Designing an antibody against a DUF6457 domain protein

The starting design is an antibody Fv with no confidently predicted position on its target, a DUF6457 domain-containing protein from Actinomycetota. Every structure and binding outcome here comes from computation, not measurement.

Target: MDNWIDELARSLGEVPLTSAEMSRLLDAAGDVAHRVERKMTPLSTFVIGCAVGRTLAGGVERTEALNDALGRLEALLPPATPDNT

Starting design: VH: DVQLQESGPSLVKPSQTLSLTCSVTGDSISNDLWSWIRKFPGNRLEYMGYVHSEENLYYNPSLKSRISITRDTSKNQYYLDLNSVTTEDTATYYCANYLGNYWGQGTLVTVSA VL: DIVLTQSPATLSVTPGNSVSLSCRASQSVRFRLHWYQQKSHESPRLLIKYVDQLASGIPSRFSGSGSGTDFTLSINSVETEDFGMYFCQQKYGGSVTFGGGTKLEIK

Numbering is sequential along each chain. Residues marked heavy or light are the antibody's; all others are the target's. Each candidate is built from and compared with the parent sequence, the best design so far.

Q: With phenylalanine in place of light Arg32, a CDR-L1 residue without defined contacts, is predicted binding worse?

A: No, far better, and this becomes the parent sequence. The ring packs against Leu70, Gly71 and Glu74. Glycine's missing side chain probably leaves room for a flat, nonpolar group against the helix.

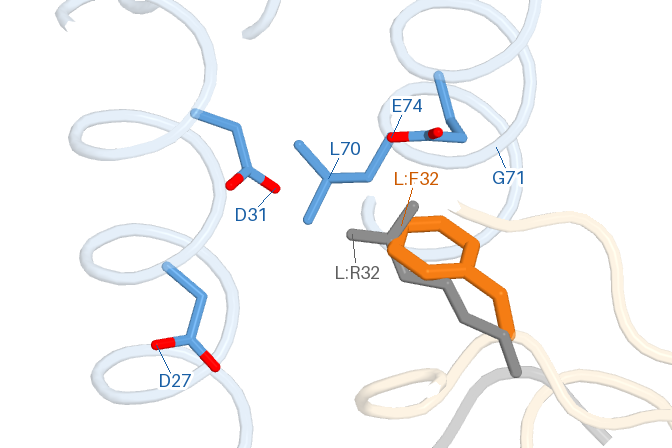
Phenylalanine (orange) in place of light Arg32 (gray), with target Asp27, Asp31, Leu70, Gly71 and Glu74 (blue). Each close-up shows one of several predicted models, with close polar atoms joined by dashes; the description keeps to bonds found in a majority of the models.

Q: Light Arg30 forms salt bridges with Asp27 and Asp31, and framework light Lys49 with Glu64 and Asp68; light Gln53 hydrogen-bonds to Glu64 and Asn67. Tell me whether lysine, glycine and arginine in their respective places, plus serine in place of light Phe32, affect predicted binding.

A: They seem to: it weakens greatly, and no reliable pose emerges. Losing both the ring and light Lys49's charge may explain it.

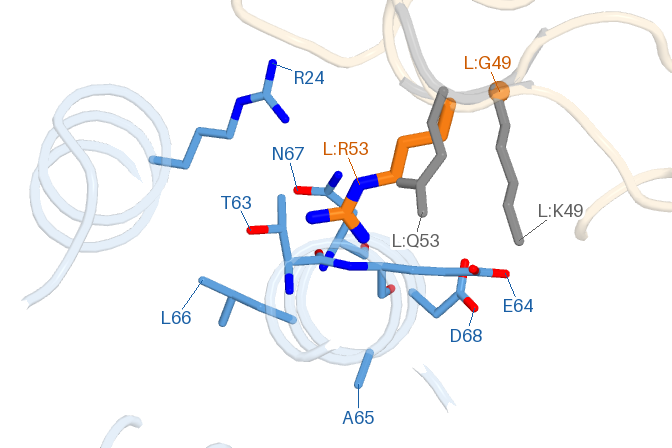
Light-chain arginine 53 and glycine 49, overlaid on the parent pose near Glu64, Asn67 and Asp68.

Q: Heavy Tyr50 hydrogen-bonds to Ala75's backbone; light Tyr50 bonds to Asn67's and lies against Asp68 and Gly71. With asparagine and leucine in their respective places, and threonine in place of light Lys49, is the candidate expected to keep, gain or lose binding?

A: Likely to lose it, heavily. Its placement becomes uncertain, perhaps because shorter side chains cannot reach these partners.

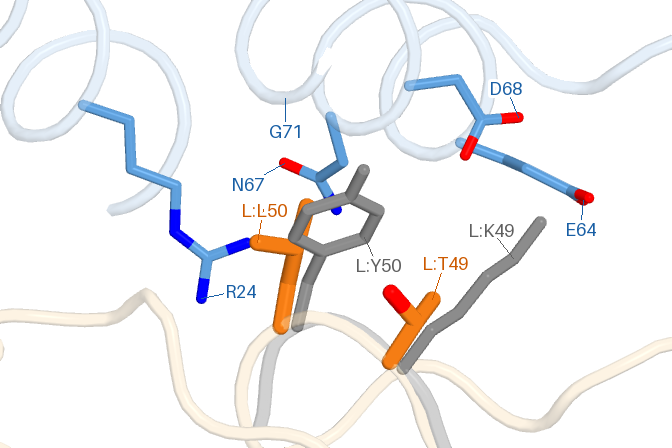
Light-chain leucine 50 and threonine 49, overlaid on the parent pose near Glu64, Asn67 and Asp68.

Q: Heavy Asp32 pairs with Arg72, light Asp52 grazes Arg24, and light Gly93's backbone bonds to Glu74 and Ala80. Do methionine, alanine and arginine in their respective places worsen predicted binding?

A: Yes, greatly, leaving no settled pose. A lost salt bridge or crowding of CDR-L3 could be responsible.

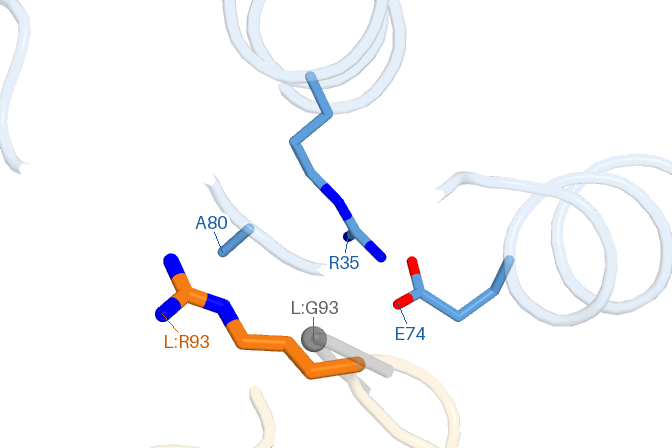
Arginine in place of light Gly93, with Arg35, Glu74 and Ala80.

Q: Heavy Leu33 rests on Arg72, light Phe31 on Arg24, Asn67 and Leu70; light Gly94 skims Arg35, Glu74 and Pro79. Tell me whether alanine, serine and tyrosine in their respective places, plus tyrosine in place of light Asp52, affect predicted binding.

A: They seem to: it falls sharply, without a dependable pose. Shrinking two packing residues is one plausible cause.

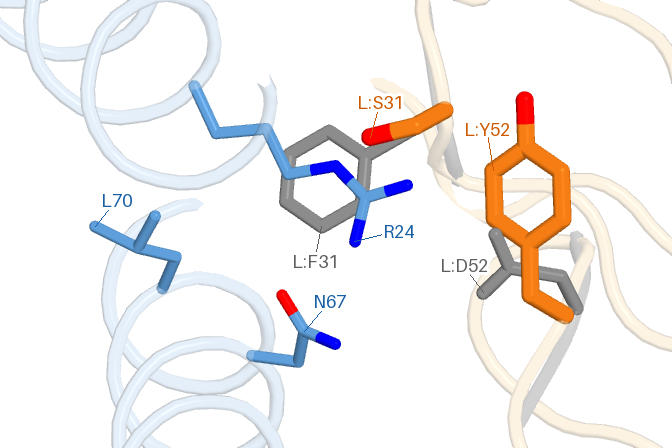
Light-chain serine 31 and tyrosine 52, overlaid on the parent pose near Arg24, Asn67 and Leu70.

Q: Light Lys91 brushes Glu74, while light Tyr92 packs there and hydrogen-bonds to Asp31. With arginine and methionine in their respective places, and glutamate in place of heavy Tyr50 beside Ala75, should binding hold, rise or fall?

A: It is predicted to fall. All three newcomers make only glancing contact, suggesting that the tyrosines fit better.

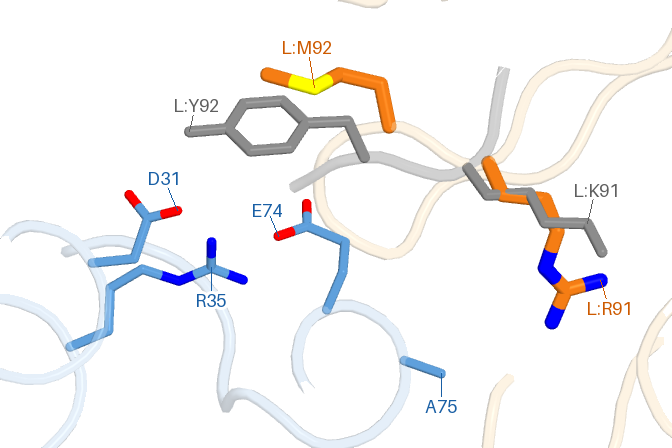
Light-chain methionine 92 and arginine 91, with Asp31, Arg35 and Glu74.

Q: Does isoleucine in place of light Gln53, which hydrogen-bonds to Glu64 and Asn67 from CDR-L2, worsen predicted binding?

A: Yes. Isoleucine still touches Glu64 but cannot make those bonds, and light Arg30's bridge to Asp27 also goes. This spot apparently prefers a polar partner.

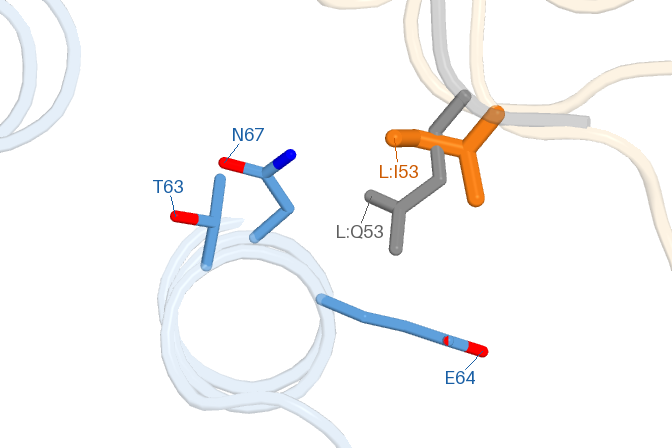
Isoleucine in place of light Gln53, with Thr63, Glu64 and Asn67.

Q: Tell me whether lysine in place of heavy Leu33, which leans on Arg72 from CDR-H1, affects predicted binding.

A: It seems to: binding weakens. Lysine bonds to Ala75's backbone, while heavy Tyr50 loses its bond there and light Lys49 leaves Glu64. Arg72 may repel the added positive charge.

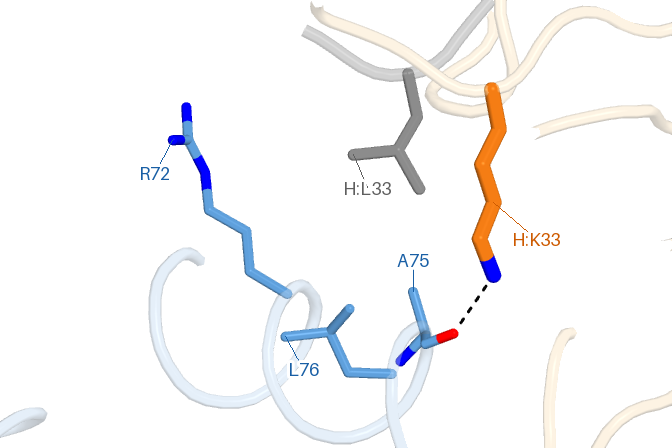
Lysine in place of heavy Leu33, with Arg72, Ala75 and Leu76.

Q: A candidate has methionine in place of heavy Leu33 (against Arg72), arginine in place of light Phe31 and threonine in place of light Tyr50 (both against Asn67), and asparagine in place of light Gly93 (bonded to Glu74 and Ala80). Is it expected to keep, gain or lose binding?

A: Likely to lose much of it, with no clear pose. Removing two rings from the helix face is a possible reason.

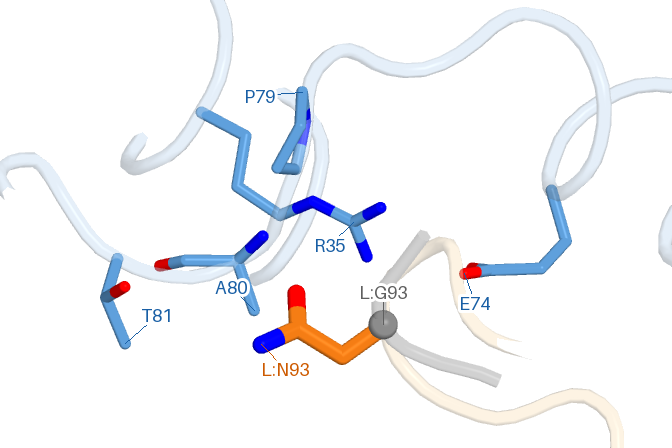
Asparagine in place of light Gly93, overlaid on the parent pose near Arg35, Glu74 and Ala80.

Q: Does lysine in place of light Phe32, which covers Leu70, Gly71 and Glu74, worsen predicted binding?

A: Yes, greatly, despite new salt bridges to Asp27, Asp31 and Glu74. Neighboring light Phe31 also loses Asn67 and Leu70. As with the original arginine, charge seems a poor substitute for the ring's packing.

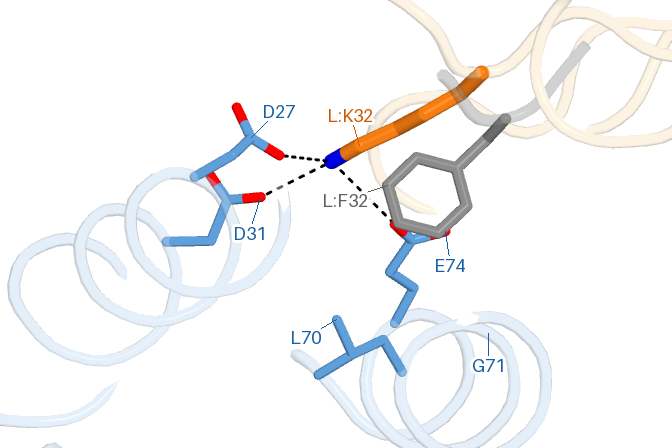
Lysine in place of light Phe32, with Asp27, Asp31 and Glu74.

Q: Tell me whether predicted binding shifts when lysine in place of light Phe32 joins isoleucine in place of light Gln53 and phenylalanine in place of light Leu33, which has no steady target contact.

A: It seems to: it drops steeply, and the pose is unresolved. The first two changes each hurt alone, so the third's effect is unknown.

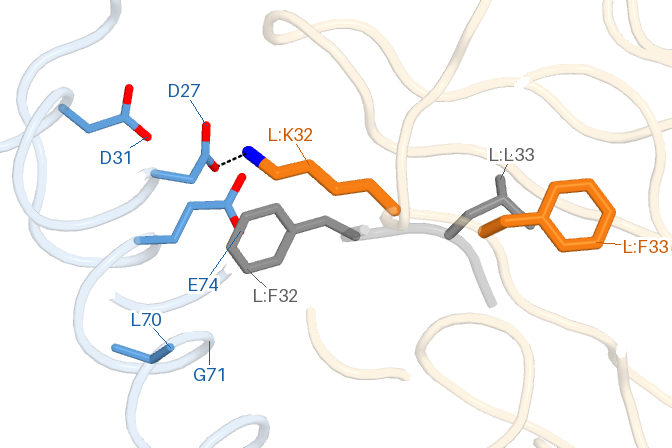
Light-chain lysine 32 and phenylalanine 33, with Leu70, Gly71 and Glu74.

Q: Consider phenylalanine in place of both heavy His52 (grazing Leu76) and light Tyr92 (on Asp31 and Glu74), with asparagine in place of light Gly93 (bonded to Glu74 and Ala80). Is this expected to keep, gain or lose binding?

A: Likely to gain; all three carry forward. Light Phe92 gives up Asp31 but stays on Glu74, and light Asn93 bonds to Glu74 and Ala80. Heavy Tyr50 and heavy Asn56 gain packing on Ala75 and Leu76, which may outweigh light Phe32 leaving Leu70 and light Arg30 losing its Asp27 bridge. No single change can be credited.

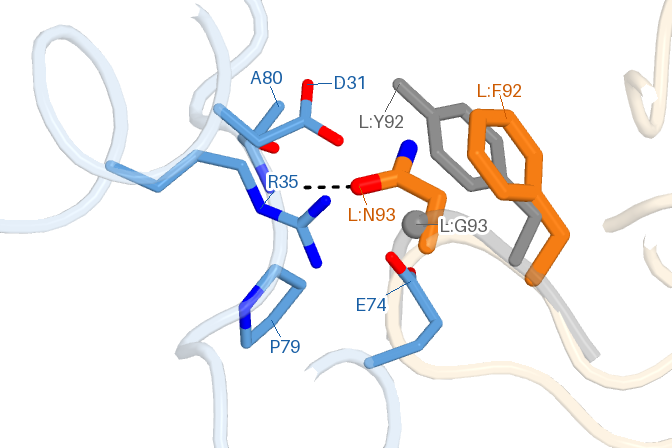
Light-chain asparagine 93 and phenylalanine 92, with Asp31, Glu74 and Ala80.

Q: Does isoleucine in place of heavy Asn101, a CDR-H3 residue without steady target contact, worsen predicted binding?

A: No, it is about equal, probably because isoleucine makes no lasting contact either. The parent sequence stays.

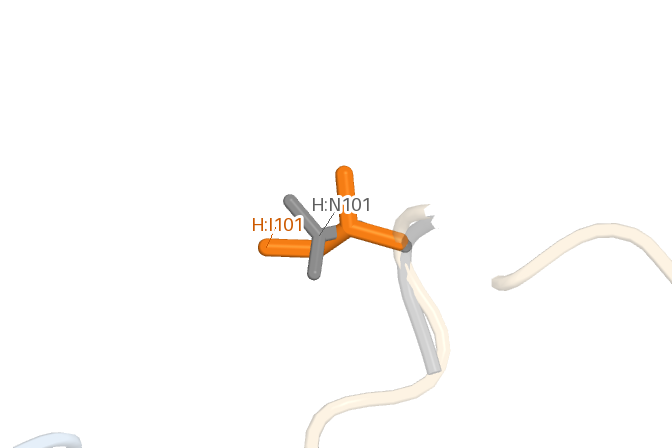
Isoleucine in place of heavy Asn101, with no target residue close enough to draw.

Q: Heavy Asn31 brushes Arg72, while light Phe32 and light Tyr50 both cover Gly71. Tell me whether glutamine, tryptophan and threonine in their respective places affect predicted binding.

A: They seem to: it weakens greatly. Tryptophan reaches Leu70 but leaves Glu74, and light Phe31 loses Asn67 and Leu70. Threonine bonds to Asn67 without tyrosine's packing. Both ring sites may be sensitive to size.

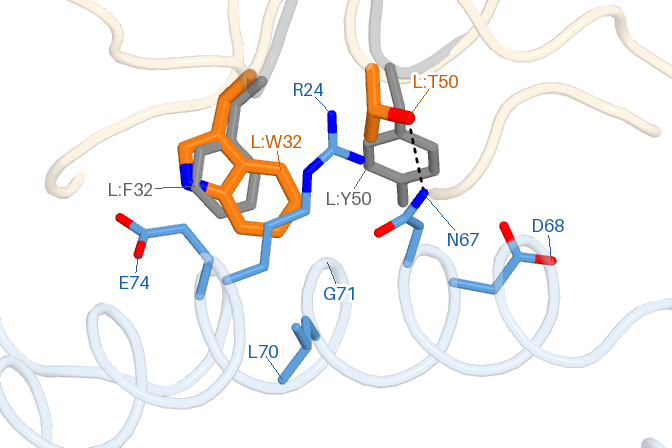
Light-chain tryptophan 32 and threonine 50, with Asn67, Leu70, Gly71 and Glu74.

Q: With glutamate in place of heavy Leu33 (on Arg72), lysine in place of light Arg30 (bridging to Asp31) and methionine in place of light Phe92 (on Glu74), should binding hold, rise or fall?

A: It is predicted to fall sharply. Lysine bridges to Asp27 and Asp31, but glutamate and methionine hardly reach their partners, so lost packing is the likelier cause.

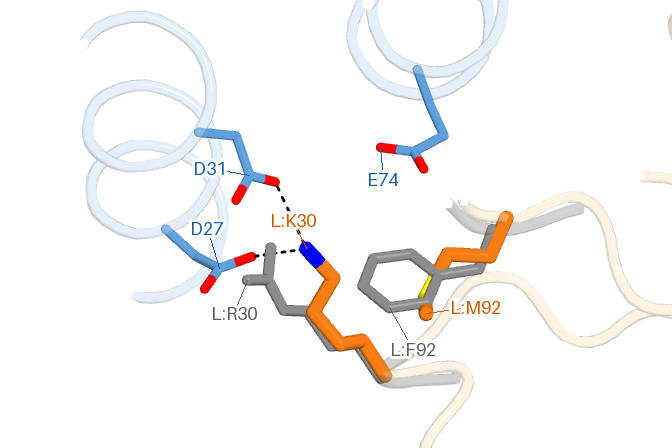
Light-chain lysine 30 and methionine 92, with Asp27, Asp31 and Glu74.

Q: Light Leu54 and light Ala55 lack steady contacts, light Lys91 brushes Glu74, and light Gly94 skims Arg35, Glu74 and Pro79. Do arginine, leucine, alanine and asparagine in their respective places worsen predicted binding?

A: No, it improves, and all four carry forward. Light Asn94 hydrogen-bonds to Arg35 and Leu77's backbone and packs on Pro79. That may offset lost bonds from light Tyr50 to Asn67 and light Asn93 to Ala80, though the change is not tested alone.

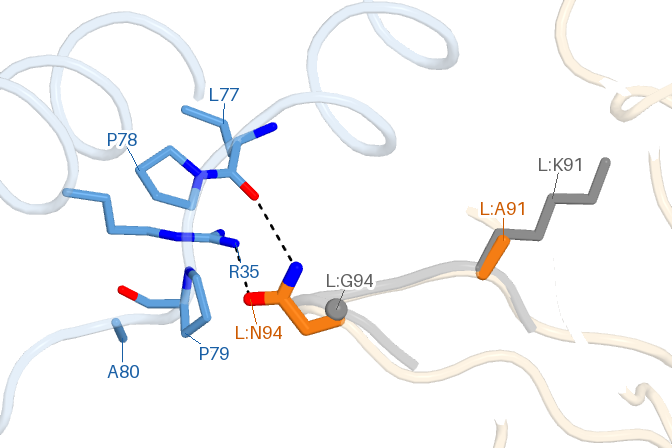
Light-chain asparagine 94 and alanine 91, with Arg35, Leu77 and Pro79.

Q: Light Phe31 and light Phe32 line the helix from Asn67 to Glu74; light Lys49 and light Gln53 both meet Glu64. Tell me whether asparagine in place of each phenylalanine, tyrosine in place of the lysine and lysine in place of the glutamine affect predicted binding.

A: They seem to: it declines drastically, with no trustworthy pose. Small polar groups probably cannot replace the paired rings.

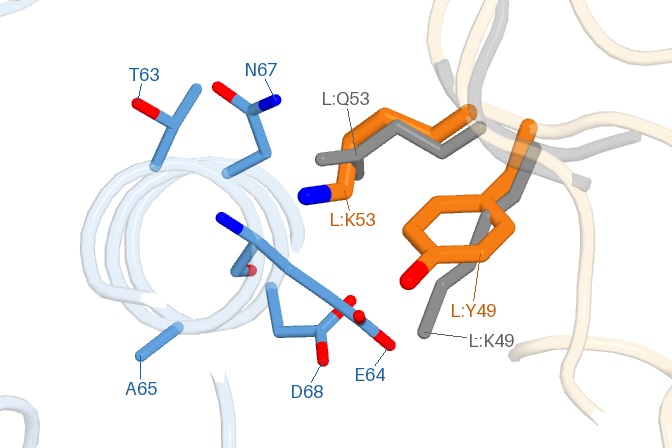
Light-chain lysine 53 and tyrosine 49, overlaid on the parent pose near Glu64, Asn67 and Asp68.

Q: With isoleucine in place of light Gln53 (bonded to Asn67), histidine in place of light Phe92 (on Glu74) and glycine in place of light Asn94 (bonded to Arg35 and Leu77), is the candidate expected to keep, gain or lose binding?

A: Likely to lose it. Histidine bonds to Glu74 and light Asn93 regains Ala80, but this apparently cannot repay the hydrogen bonds that isoleucine and glycine give up.

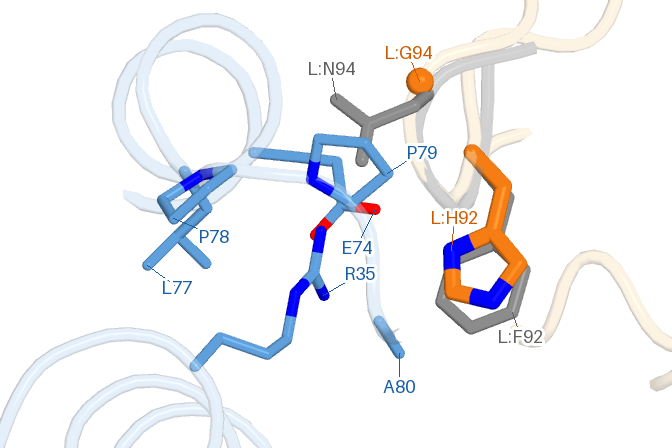
Light-chain glycine 94 and histidine 92, with Arg35, Glu74, Leu77 and Pro79.

The best design has heavy Phe52 and light Phe32, Arg54, Leu55, Ala91, Phe92, Asn93 and Asn94. Its modelled interface is confident, and its predicted binding far exceeds the starting design's.

Final design: VH: DVQLQESGPSLVKPSQTLSLTCSVTGDSISNDLWSWIRKFPGNRLEYMGYVFSEENLYYNPSLKSRISITRDTSKNQYYLDLNSVTTEDTATYYCANYLGNYWGQGTLVTVSA VL: DIVLTQSPATLSVTPGNSVSLSCRASQSVRFFLHWYQQKSHESPRLLIKYVDQRLSGIPSRFSGSGSGTDFTLSINSVETEDFGMYFCQQAFNNSVTFGGGTKLEIK

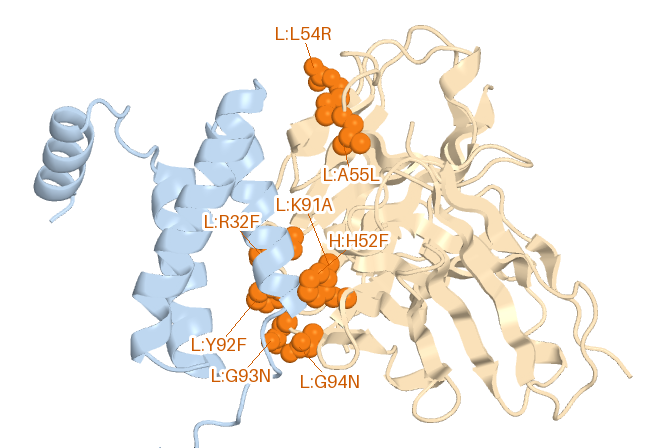
The final complex, target pale blue and antibody pale orange, with side chains that differ from the start as orange spheres.

The predictions favor aromatic packing along the target's Asn67 to Ala75 helix. The clearest case is light Phe32 over Gly71 and Glu74, accompanied by light Phe31, light Tyr50, light Phe92, heavy Tyr50 and heavy Tyr98. Heavy Leu33 rests on Arg72, and heavy Phe52 and heavy Asn56 on Leu76.

Around this, the favored design matches charges: light Arg30 with Asp27 and Asp31, light Lys49 with Glu64 and Asp68, and heavy Asp32 with Arg72. Amides supply hydrogen bonds, from light Gln53 to Asn67 and light Asn94 to Arg35 and Leu77.

Single changes argue against positive charge at light 32 or heavy 33, and against isoleucine at light 53. Combined changes suggest, less firmly, avoiding small or flexible replacements for the rings. Extra salt bridges are not predicted to make up for lost packing.